# Antibody side chains at the surface of ribosomal protein bL27

Target, bacterial large ribosomal subunit protein bL27: MAHKKAGGSGHNGRDSNPKYRGVKVADGQEVLPGGVIIRQCGTHFHPGEGTDIGRDYTIFAITQGVVKFQRVGKTGKRVVVLPKAN

Starting antibody Fv: VH: QVQLVESGGGVVRPGRSLRLSCAASGFTLSGGLMNWVRQAPGKGLEWVAYINLIRSTTYYRDSVKGRFTISRDDSKNTLYLQMNSLRTEDTAVYYCARSLPIYYGGLSGYIAMDVWGLGTTVTVSS VL: DIVMTQSPLSLSVTPGEPASISCRSSQSLLFSFGLQLLDWYLQKPGHSPQLLIYLASNRASGVPDRFSGSGSGTEYTLKISRVEAEDVGVYYCMQARQLPYTFGQGTKLEIK

This is the structural model for those sequences.
Amino acid sequence: MAHKKAGGSGHNGRDSNPKYRGVKVADGQEVLPGGVIIRQCGTHFHPGEGTDIGRDYTIFAITQGVVKFQRVGKTGKRVVVLPKAN
Amino acid sequence: QVQLVESGGGVVRPGRSLRLSCAASGFTLSGGLMNWVRQAPGKGLEWVAYINLIRSTTYYRDSVKGRFTISRDDSKNTLYLQMNSLRTEDTAVYYCARSLPIYYGGLSGYIAMDVWGLGTTVTVSS
Amino acid sequence: DIVMTQSPLSLSVTPGEPASISCRSSQSLLFSFGLQLLDWYLQKPGHSPQLLIYLASNRASGVPDRFSGSGSGTEYTLKISRVEAEDVGVYYCMQARQLPYTFGQGTKLEIK
Repeated sequence: MAHKKAGGSGHNGRDSNPKYRGVKVADGQEVLPGGVIIRQCGTHFHPGEGTDIGRDYTIFAITQGVVKFQRVGKTGKRVVVLPKAN
Repeated sequence: QVQLVESGGGVVRPGRSLRLSCAASGFTLSGGLMNWVRQAPGKGLEWVAYINLIRSTTYYRDSVKGRFTISRDDSKNTLYLQMNSLRTEDTAVYYCARSLPIYYGGLSGYIAMDVWGLGTTVTVSS
Repeated sequence: DIVMTQSPLSLSVTPGEPASISCRSSQSLLFSFGLQLLDWYLQKPGHSPQLLIYLASNRASGVPDRFSGSGSGTEYTLKISRVEAEDVGVYYCMQARQLPYTFGQGTKLEIK
């Protein structure tokens, strides 16, 4: 049994370590190329179009655009950066 | 300390190709945004393309898309601009330029162009 | 494409006097966090462009404080409080709000 976050408690399952866990850019918000979107300690969010992931699991914008969070299947999560409409 | 030097310009006939180089010193081409900007004789500045070095993702202005290609050689710390099917309107001084990293209220990314190369001249004439 | 329009296109200034250059965009350059994606460059005669102002109002490293930028939305201004001989050249604004990035036509500054 891994470090259980003891079910019942409803925890996020995240370590509160100051390594900046969390989503840094909201859905619908604009980003610059190279901008940080998500810092995470594992691949809870996956990179999609217009994004990439670093060795520390940080997801960056590759392009300027609008962030959109997407569900993939039942429990999967993905983040993309879409071009802003003219 | 930080420097960009372009080379590979020359005089060619329309329809021919040239490859420009942009050699970096004082920093490593490992991340960030690198731009190509051109200036026709007696004219203003025109942005041509950039590459995001993290995944080598490129964007080109429409007039050069399909003809120009950015590539990189990390062992030489150098970017290249391959220019195919050159036209007379491609005649210009070509600069490479590094985008400035910014951090502002939690936002990060690359904007502006804080380091510019010396420029290399491309002349396309019949 | 966002069209950038500078005025004036040419400016002749007595040393020590102020100068002001305007830049207007065809669309808002407002970005998240209240940022304005407008930069100013100076190209001195025979030289490569150099960054003066980024994000409308931030001076780049090494730029004297006599240069200042302001504006919002579609209207932007570069001011030089006391023009010096080394300020001669062509000034360009550039928007980075959307691709392709576009420059204004340039404003040539000369000394009387």

The site comprised the target's Leu32–Pro33–Gly34–Gly35 loop, a stretch from Phe60 to Gln64, and flanking residues including the acidic Glu30 and Asp52. CDR-H3 lay against the loop, CDR-H2 faced Asp52 and Ile62, and VL covered Glu30, Leu32 and Gln64.

All structures and outcomes here were computed, not measured. Numbering is sequential along each chain. Each variant was built on the running best, initially the starting Fv.

## Around the Leu32–Gly35 loop

With VL Tyr101Leu, predicted engagement with the target faded. The CDR-L3 tyrosine had only grazed target Pro33, yet the variant could not be placed reliably on the target. So light a contact did not explain the loss, although the ring may have supported neighbouring antibody loops. Tyrosine stayed.

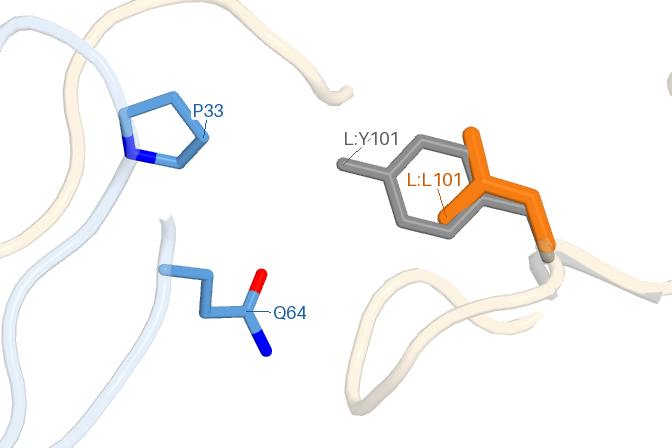
VL Tyr101Leu overlaid on the earlier pose, with the old side chain gray, the new one orange, and target Pro33 and Gln64 blue. The close-ups each come from a single predicted structure, whose polar contacts are dashed; the description keeps to bonds found in a majority of the models.

The VL Phe33Leu variant was predicted to bind about as tightly as the running best. Neither side chain made a lasting target contact from this CDR-L1 position, which probably explained the tolerance. Elsewhere, VH Asn52 lost its hydrogen bond to the target Ile62 backbone without evident cost. The mutation was not kept.

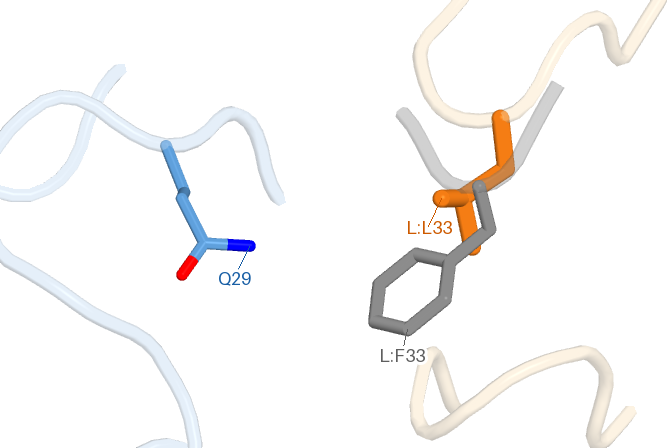
VL Phe33Leu beside target Gln29.

Carrying VH Leu33Ile, VH Gly109Val and VL Leu37Phe, the binder was expected to attach less firmly, and the set was dropped. VH Leu33 had rested against target Pro33 and VL Leu37 against Leu32, while VH Gly109 skimmed the loop from Leu32 to Gly35. No dependable binding geometry emerged. Added bulk may have crowded the loop, but no single mutation could be blamed.

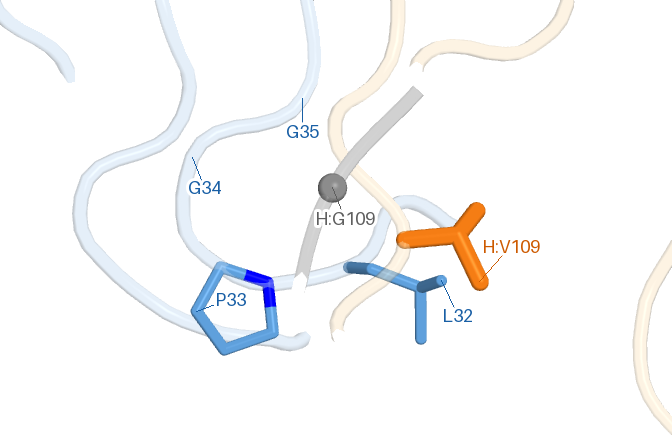
VH Gly109Val overlaid on the earlier pose beside target Leu32 through Gly35.

Predicted affinity went down for the variant combining VH Gly109Lys, VL Phe31Tyr and VL Phe33Trp. VL Phe31 had lain across target Glu30, Val31 and Leu32, whereas VL Phe33 had no regular partner. All three side chains grew, and lysine brought a charge close to a largely nonpolar loop. The complex was too uncertain to separate these effects, and none was retained.

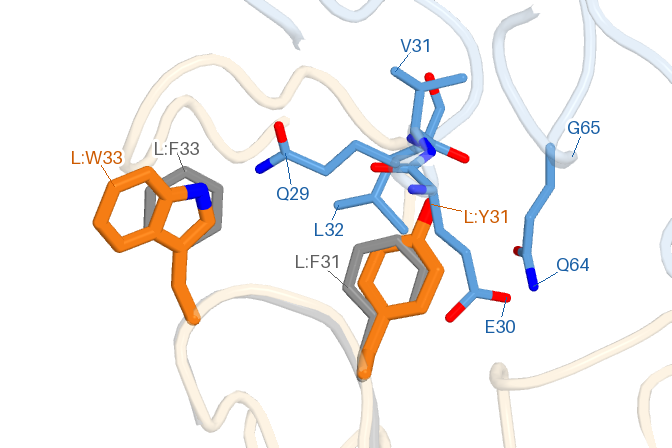
VL Phe31Tyr and Phe33Trp overlaid on the earlier pose near target Gln29 through Leu32 and Gln64.

Introducing VH Ile111Val, VL Ser32Pro and VL Arg97Leu decreased predicted affinity, so these were also left out. VL Arg97 had formed a salt bridge with target Glu30 and a backbone hydrogen bond to Gln64, despite lying near positively charged Lys84. VH Ile111 and VL Ser32 had only brushed target Leu32 and Glu30, respectively. Losing the salt bridge was a plausible cause, as was proline constraining CDR-L1, but no trustworthy pose resulted.

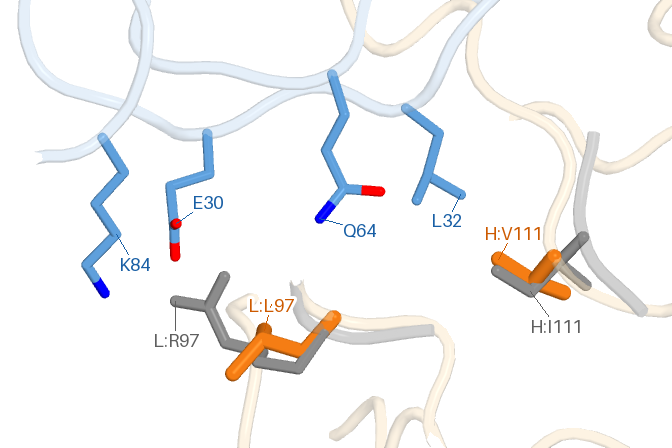
VL Arg97Leu and VH Ile111Val overlaid on the earlier pose with target Glu30, Leu32, Gln64 and Lys84.

## VH along the target backbone

Grafting VH Asn52Ser onto the running best left its modelled grip about unchanged. The shorter serine gave up the CDR-H2 hydrogen bond to the target Ile62 backbone and scarcely reached that residue. This suggested that the bond contributed little, as often happens when polar groups must shed water to pair. Serine was not adopted.

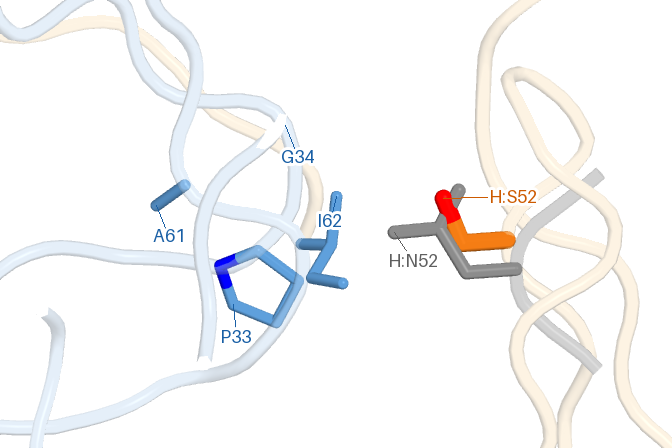
VH Asn52Ser near target Pro33, Gly34, Ala61 and Ile62.

The VH Ser108Leu variant's predicted engagement remained roughly steady. Serine in CDR-H3 had hydrogen-bonded to the target Val36 backbone, whereas leucine merely grazed Gly35. Neighbouring VH Leu107 also came away from target Leu32. Neither lost contact therefore seemed essential, and the running best stood.

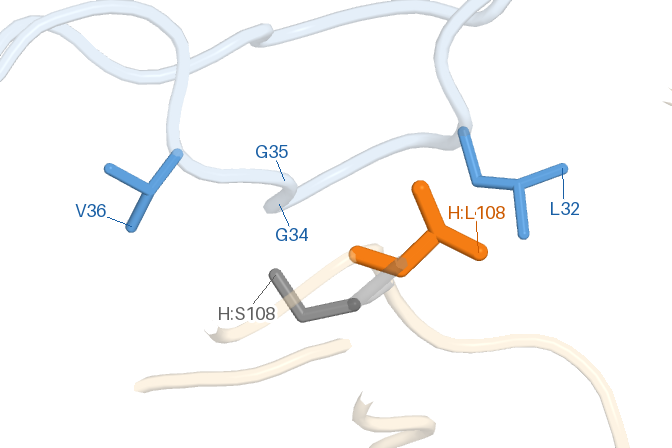
VH Ser108Leu beside target Leu32, Gly34, Gly35 and Val36.

The VH Gly109His variant was computed to bind less tightly than the running best. Glycine had sat just against target Leu32 through Gly35, and histidine yielded no credible pose. Here the position was tested alone, suggesting that CDR-H3 needed either the absence of a side chain or a backbone shape favoured by glycine. Glycine remained.

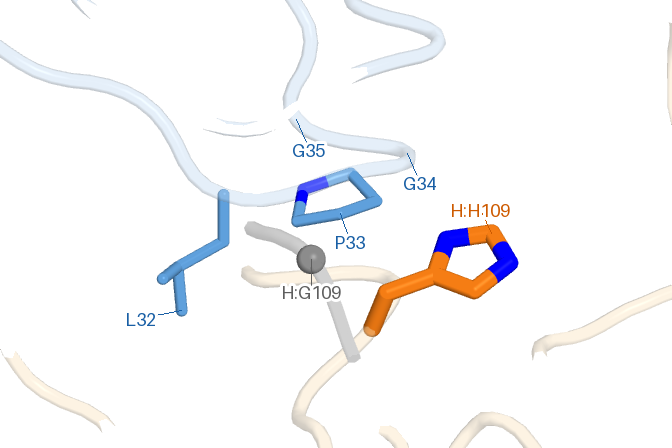
VH Gly109His beside target Leu32 through Gly35.

With VH Leu107Val, VH Gly109Val and VL Ala96Ser, the binder was expected to attach less firmly, and nothing was carried forward. VH Leu107 had leaned on target Leu32, and VL Ala96 had lightly met Gln64. The variant's placement was uncertain. Every variant replacing VH Gly109 had fared worse, making it the leading suspect, though the other mutations could have contributed.

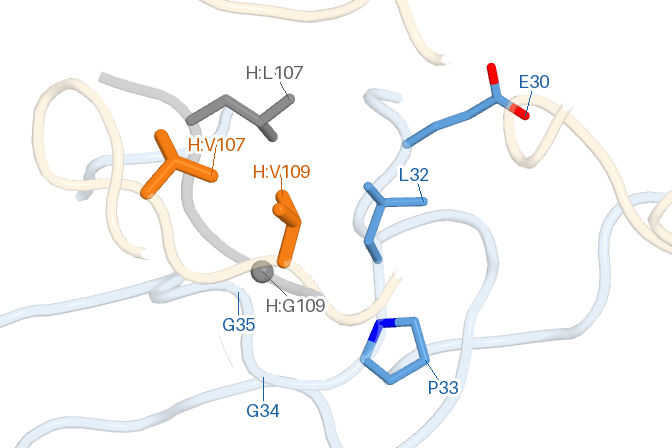
VH Gly109Val and Leu107Val near target Glu30 and Leu32 through Gly35.

## The stretch from Phe60 to Gln64

Predicted affinity for VH Asn52Leu went up sharply, making it the new running best. In place of a hydrogen bond to the target backbone, leucine nestled against Gly34, Phe60 and Ile62. Given the neutral result with serine, the gain probably came from covering this hydrophobic patch with a sufficiently large nonpolar side chain.

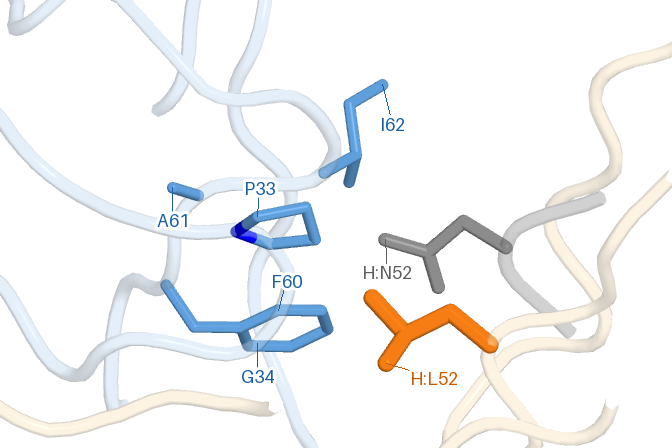
VH Asn52Leu with target Pro33, Gly34 and Phe60 through Ile62.

Introducing VL Leu99Tyr left predicted affinity essentially unchanged. Leucine in CDR-L3 had lacked a consistent contact, while tyrosine rested on target Gln64. That glutamine also gained packing from VL Phe31 and a hydrogen bond from VL Arg97. The added contacts brought no clear benefit, and the variant was set aside.

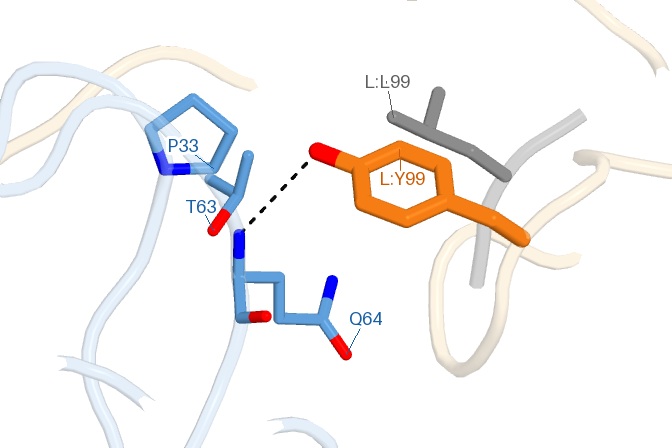
VL Leu99Tyr near target Pro33, Thr63 and Gln64.

Adding VH Leu52Ile, VH Ile54Val and VL Leu30Asn improved the modelled grip, and all three were kept. VH Ile52 retained leucine's contacts with target Gly34, Phe60 and Ile62, and VH Val54 still met Phe60. VL Asn30 lost a faint contact with target Glu30. Meanwhile, VL Ser32 settled against Glu30, and VH Thr57 gained a hydrogen bond to target Asp52. A subtle change in fit seemed likely, with no individual mutation earning the credit.

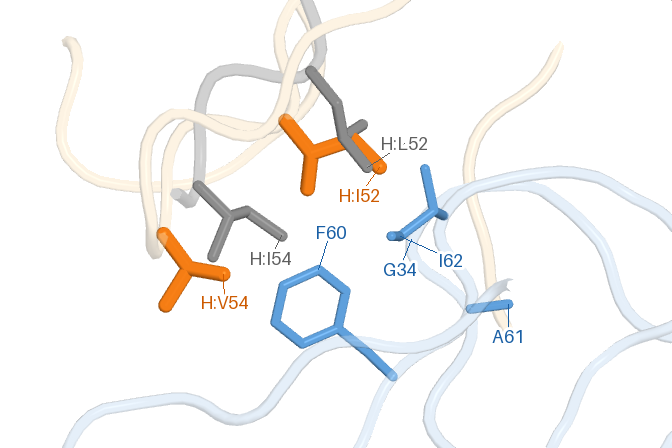
VH Leu52Ile and Ile54Val beside target Gly34 and Phe60 through Ile62.

With VH Thr57Pro, predicted engagement intensified, and proline joined the running best. Threonine had hydrogen-bonded to target Asp52 and touched Ile62. Proline surrendered the bond but lay against both Phe60 and Ile62, while VH Ile52 lost contact with target Gly34. The compact ring may have suited the hydrophobic patch while stiffening CDR-H2.

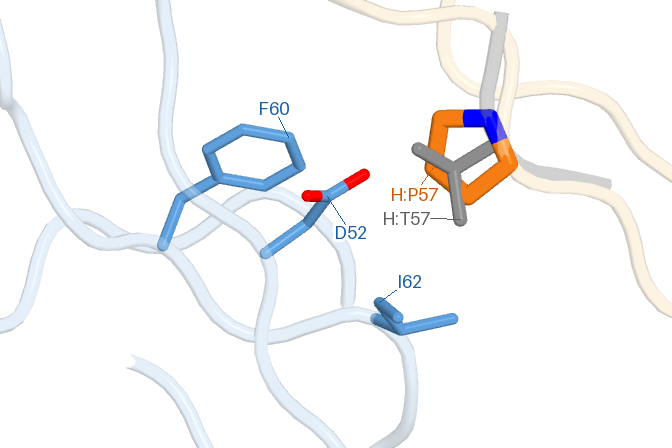
VH Thr57Pro with target Asp52, Phe60 and Ile62.

The variant pairing VH Pro57Ile with VL Phe33Tyr was predicted to bind less tightly and was discarded. Isoleucine contacted target Asp52, Phe60 and Ile62, but VH Ile52 lost Phe60, and VH Arg55 lost its packing and hydrogen bond with target Ile53. VL Tyr33 hydrogen-bonded to the target Glu30 backbone, and VL Phe31 and Arg97 gained contacts with Gln64. The losses clustered in CDR-H2, implicating isoleucine without isolating it.

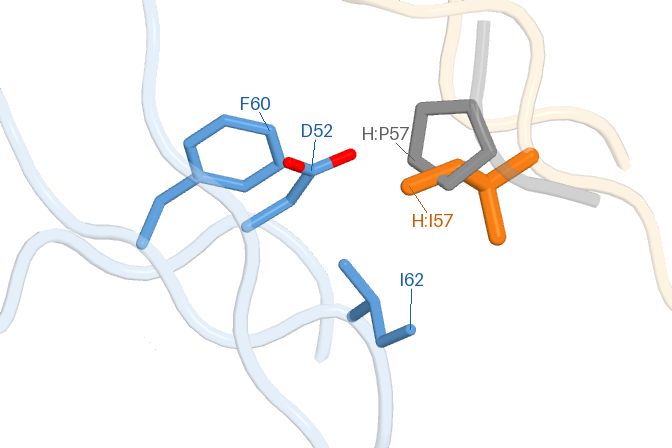
VH Pro57Ile with target Asp52, Phe60 and Ile62.

## Pro33 and the polar flanks

Carrying VH Leu33Asp, the binder was expected to attach far less firmly, so leucine stayed. This CDR-H1 residue had been only lightly in contact with target Pro33 in the running best, yet aspartate left no convincing pose. A carboxylate beside that nonpolar ring would probably have lost hydration without gaining a partner.

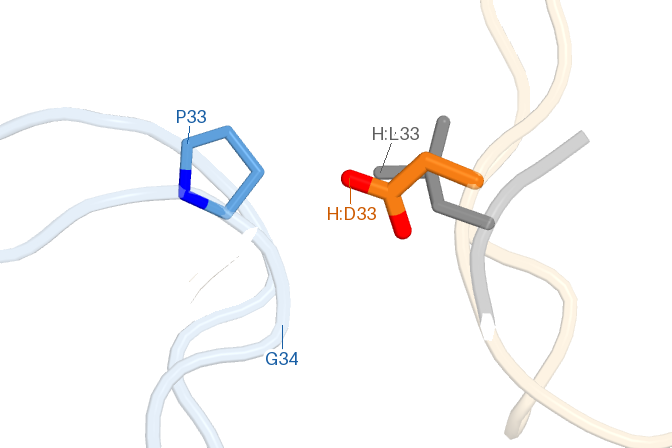
VH Leu33Asp near target Pro33 and Gly34.

Predicted affinity for VL Phe33Tyr together with VL Leu99Tyr went up, and both were retained. VL Phe33 had only skimmed target Gln29 and Glu30, whereas tyrosine hydrogen-bonded to the Glu30 backbone. VL Leu99 by now rested on target Thr63 and Gln64, and tyrosine preserved those contacts while bonding to the Gln64 backbone. VL Phe31 and Arg97 again gained contacts with Gln64. The tyrosines may have anchored this flank jointly, but neither was tested alone on this background.

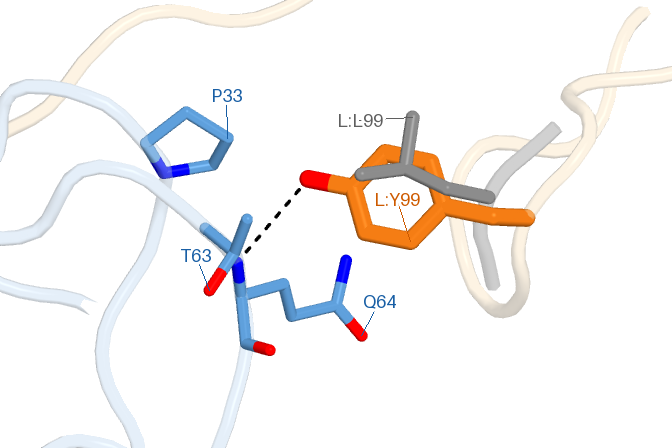
VL Leu99Tyr beside target Pro33, Thr63 and Gln64.

Introducing VH Arg55Tyr decreased computed affinity, and arginine was kept. It had packed against target Asp52 and Ile53, forming a salt bridge with the former and a hydrogen bond to the latter's backbone. Tyrosine instead met target Gly54 and bonded to the backbone of the target's own Arg55, while VH Ile52 lost Phe60. The new contacts apparently could not replace the charge pairing and packing.

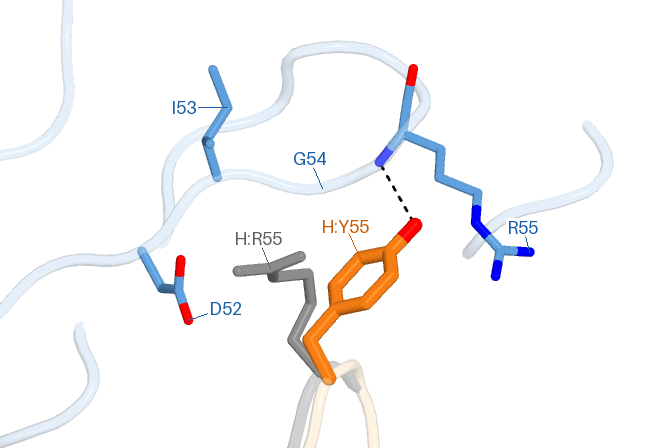
VH Arg55Tyr near target Asp52 through Arg55, with the old binder overlaid on the new pose.

Grafting VL Phe31Ile onto the running best loosened its predicted grip, so phenylalanine remained. Its ring had spanned target Glu30, Val31, Leu32 and Gln64, but isoleucine reached only Glu30. The VL Arg97 salt bridge disappeared, as did hydrogen bonds from VL Tyr33 to Glu30 and VL Ala96 to Gln64. New contacts elsewhere with target Gln29, Leu32 and Gly54 did not compensate, suggesting that the broad ring helped position this whole flank.

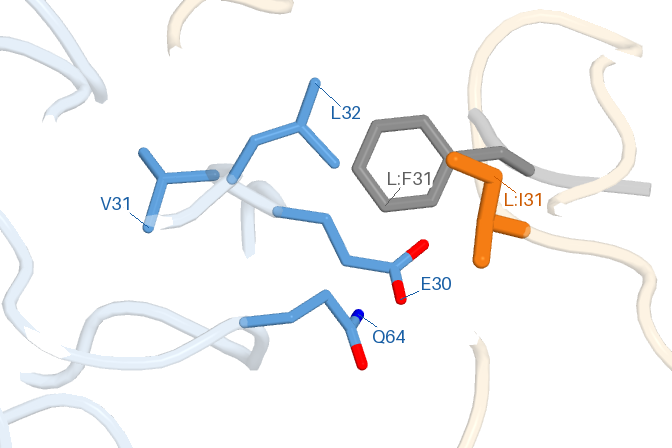
VL Phe31Ile with target Glu30, Val31, Leu32 and Gln64.

## The whole interface

The overall best carried VH Asn52Ile, Ile54Val and Thr57Pro with VL Leu30Asn, Phe33Tyr and Leu99Tyr. Its interface was modelled with confidence, and its predicted binding was far better than that of the starting Fv.

Final sequence: VH: QVQLVESGGGVVRPGRSLRLSCAASGFTLSGGLMNWVRQAPGKGLEWVAYIILVRSPTYYRDSVKGRFTISRDDSKNTLYLQMNSLRTEDTAVYYCARSLPIYYGGLSGYIAMDVWGLGTTVTVSS VL: DIVMTQSPLSLSVTPGEPASISCRSSQSLNFSYGLQLLDWYLQKPGHSPQLLIYLASNRASGVPDRFSGSGSGTEYTLKISRVEAEDVGVYYCMQARQYPYTFGQGTKLEIK

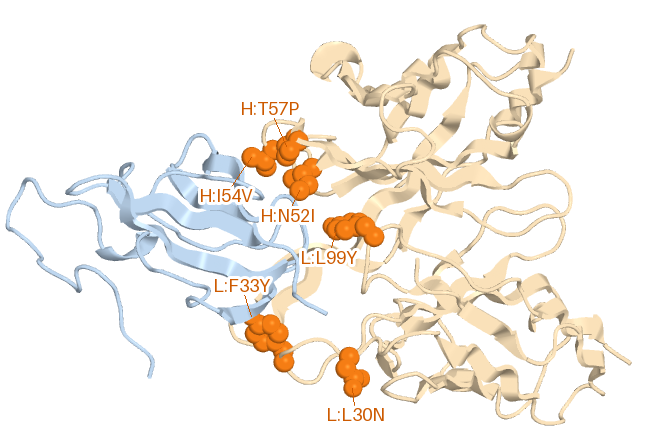
The final complex, with the target pale blue, the binder pale orange, and side chains differing from the start as orange spheres.

The predictions favoured nonpolar cover over target Phe60 and Ile62, supplied by leucine or isoleucine at VH 52 and proline at VH 57. Against the target's Leu32–Gly35 loop, they favoured glycine at VH 109, leucine at VH 33 and phenylalanine at VL 31, along with tyrosine at VL 101 despite its slight contact.

On the flanks, the preferred design paired VH Arg55 with target Asp52 and VL Arg97 with Glu30, while tyrosines at VL 33 and 99 hydrogen-bonded to the target backbone. The predictions argued against small polar residues at VH 52, added bulk at VH 109, an acid at VH 33, and giving up the charge at VH 55 or the aromatic rings at VL 31 and 101.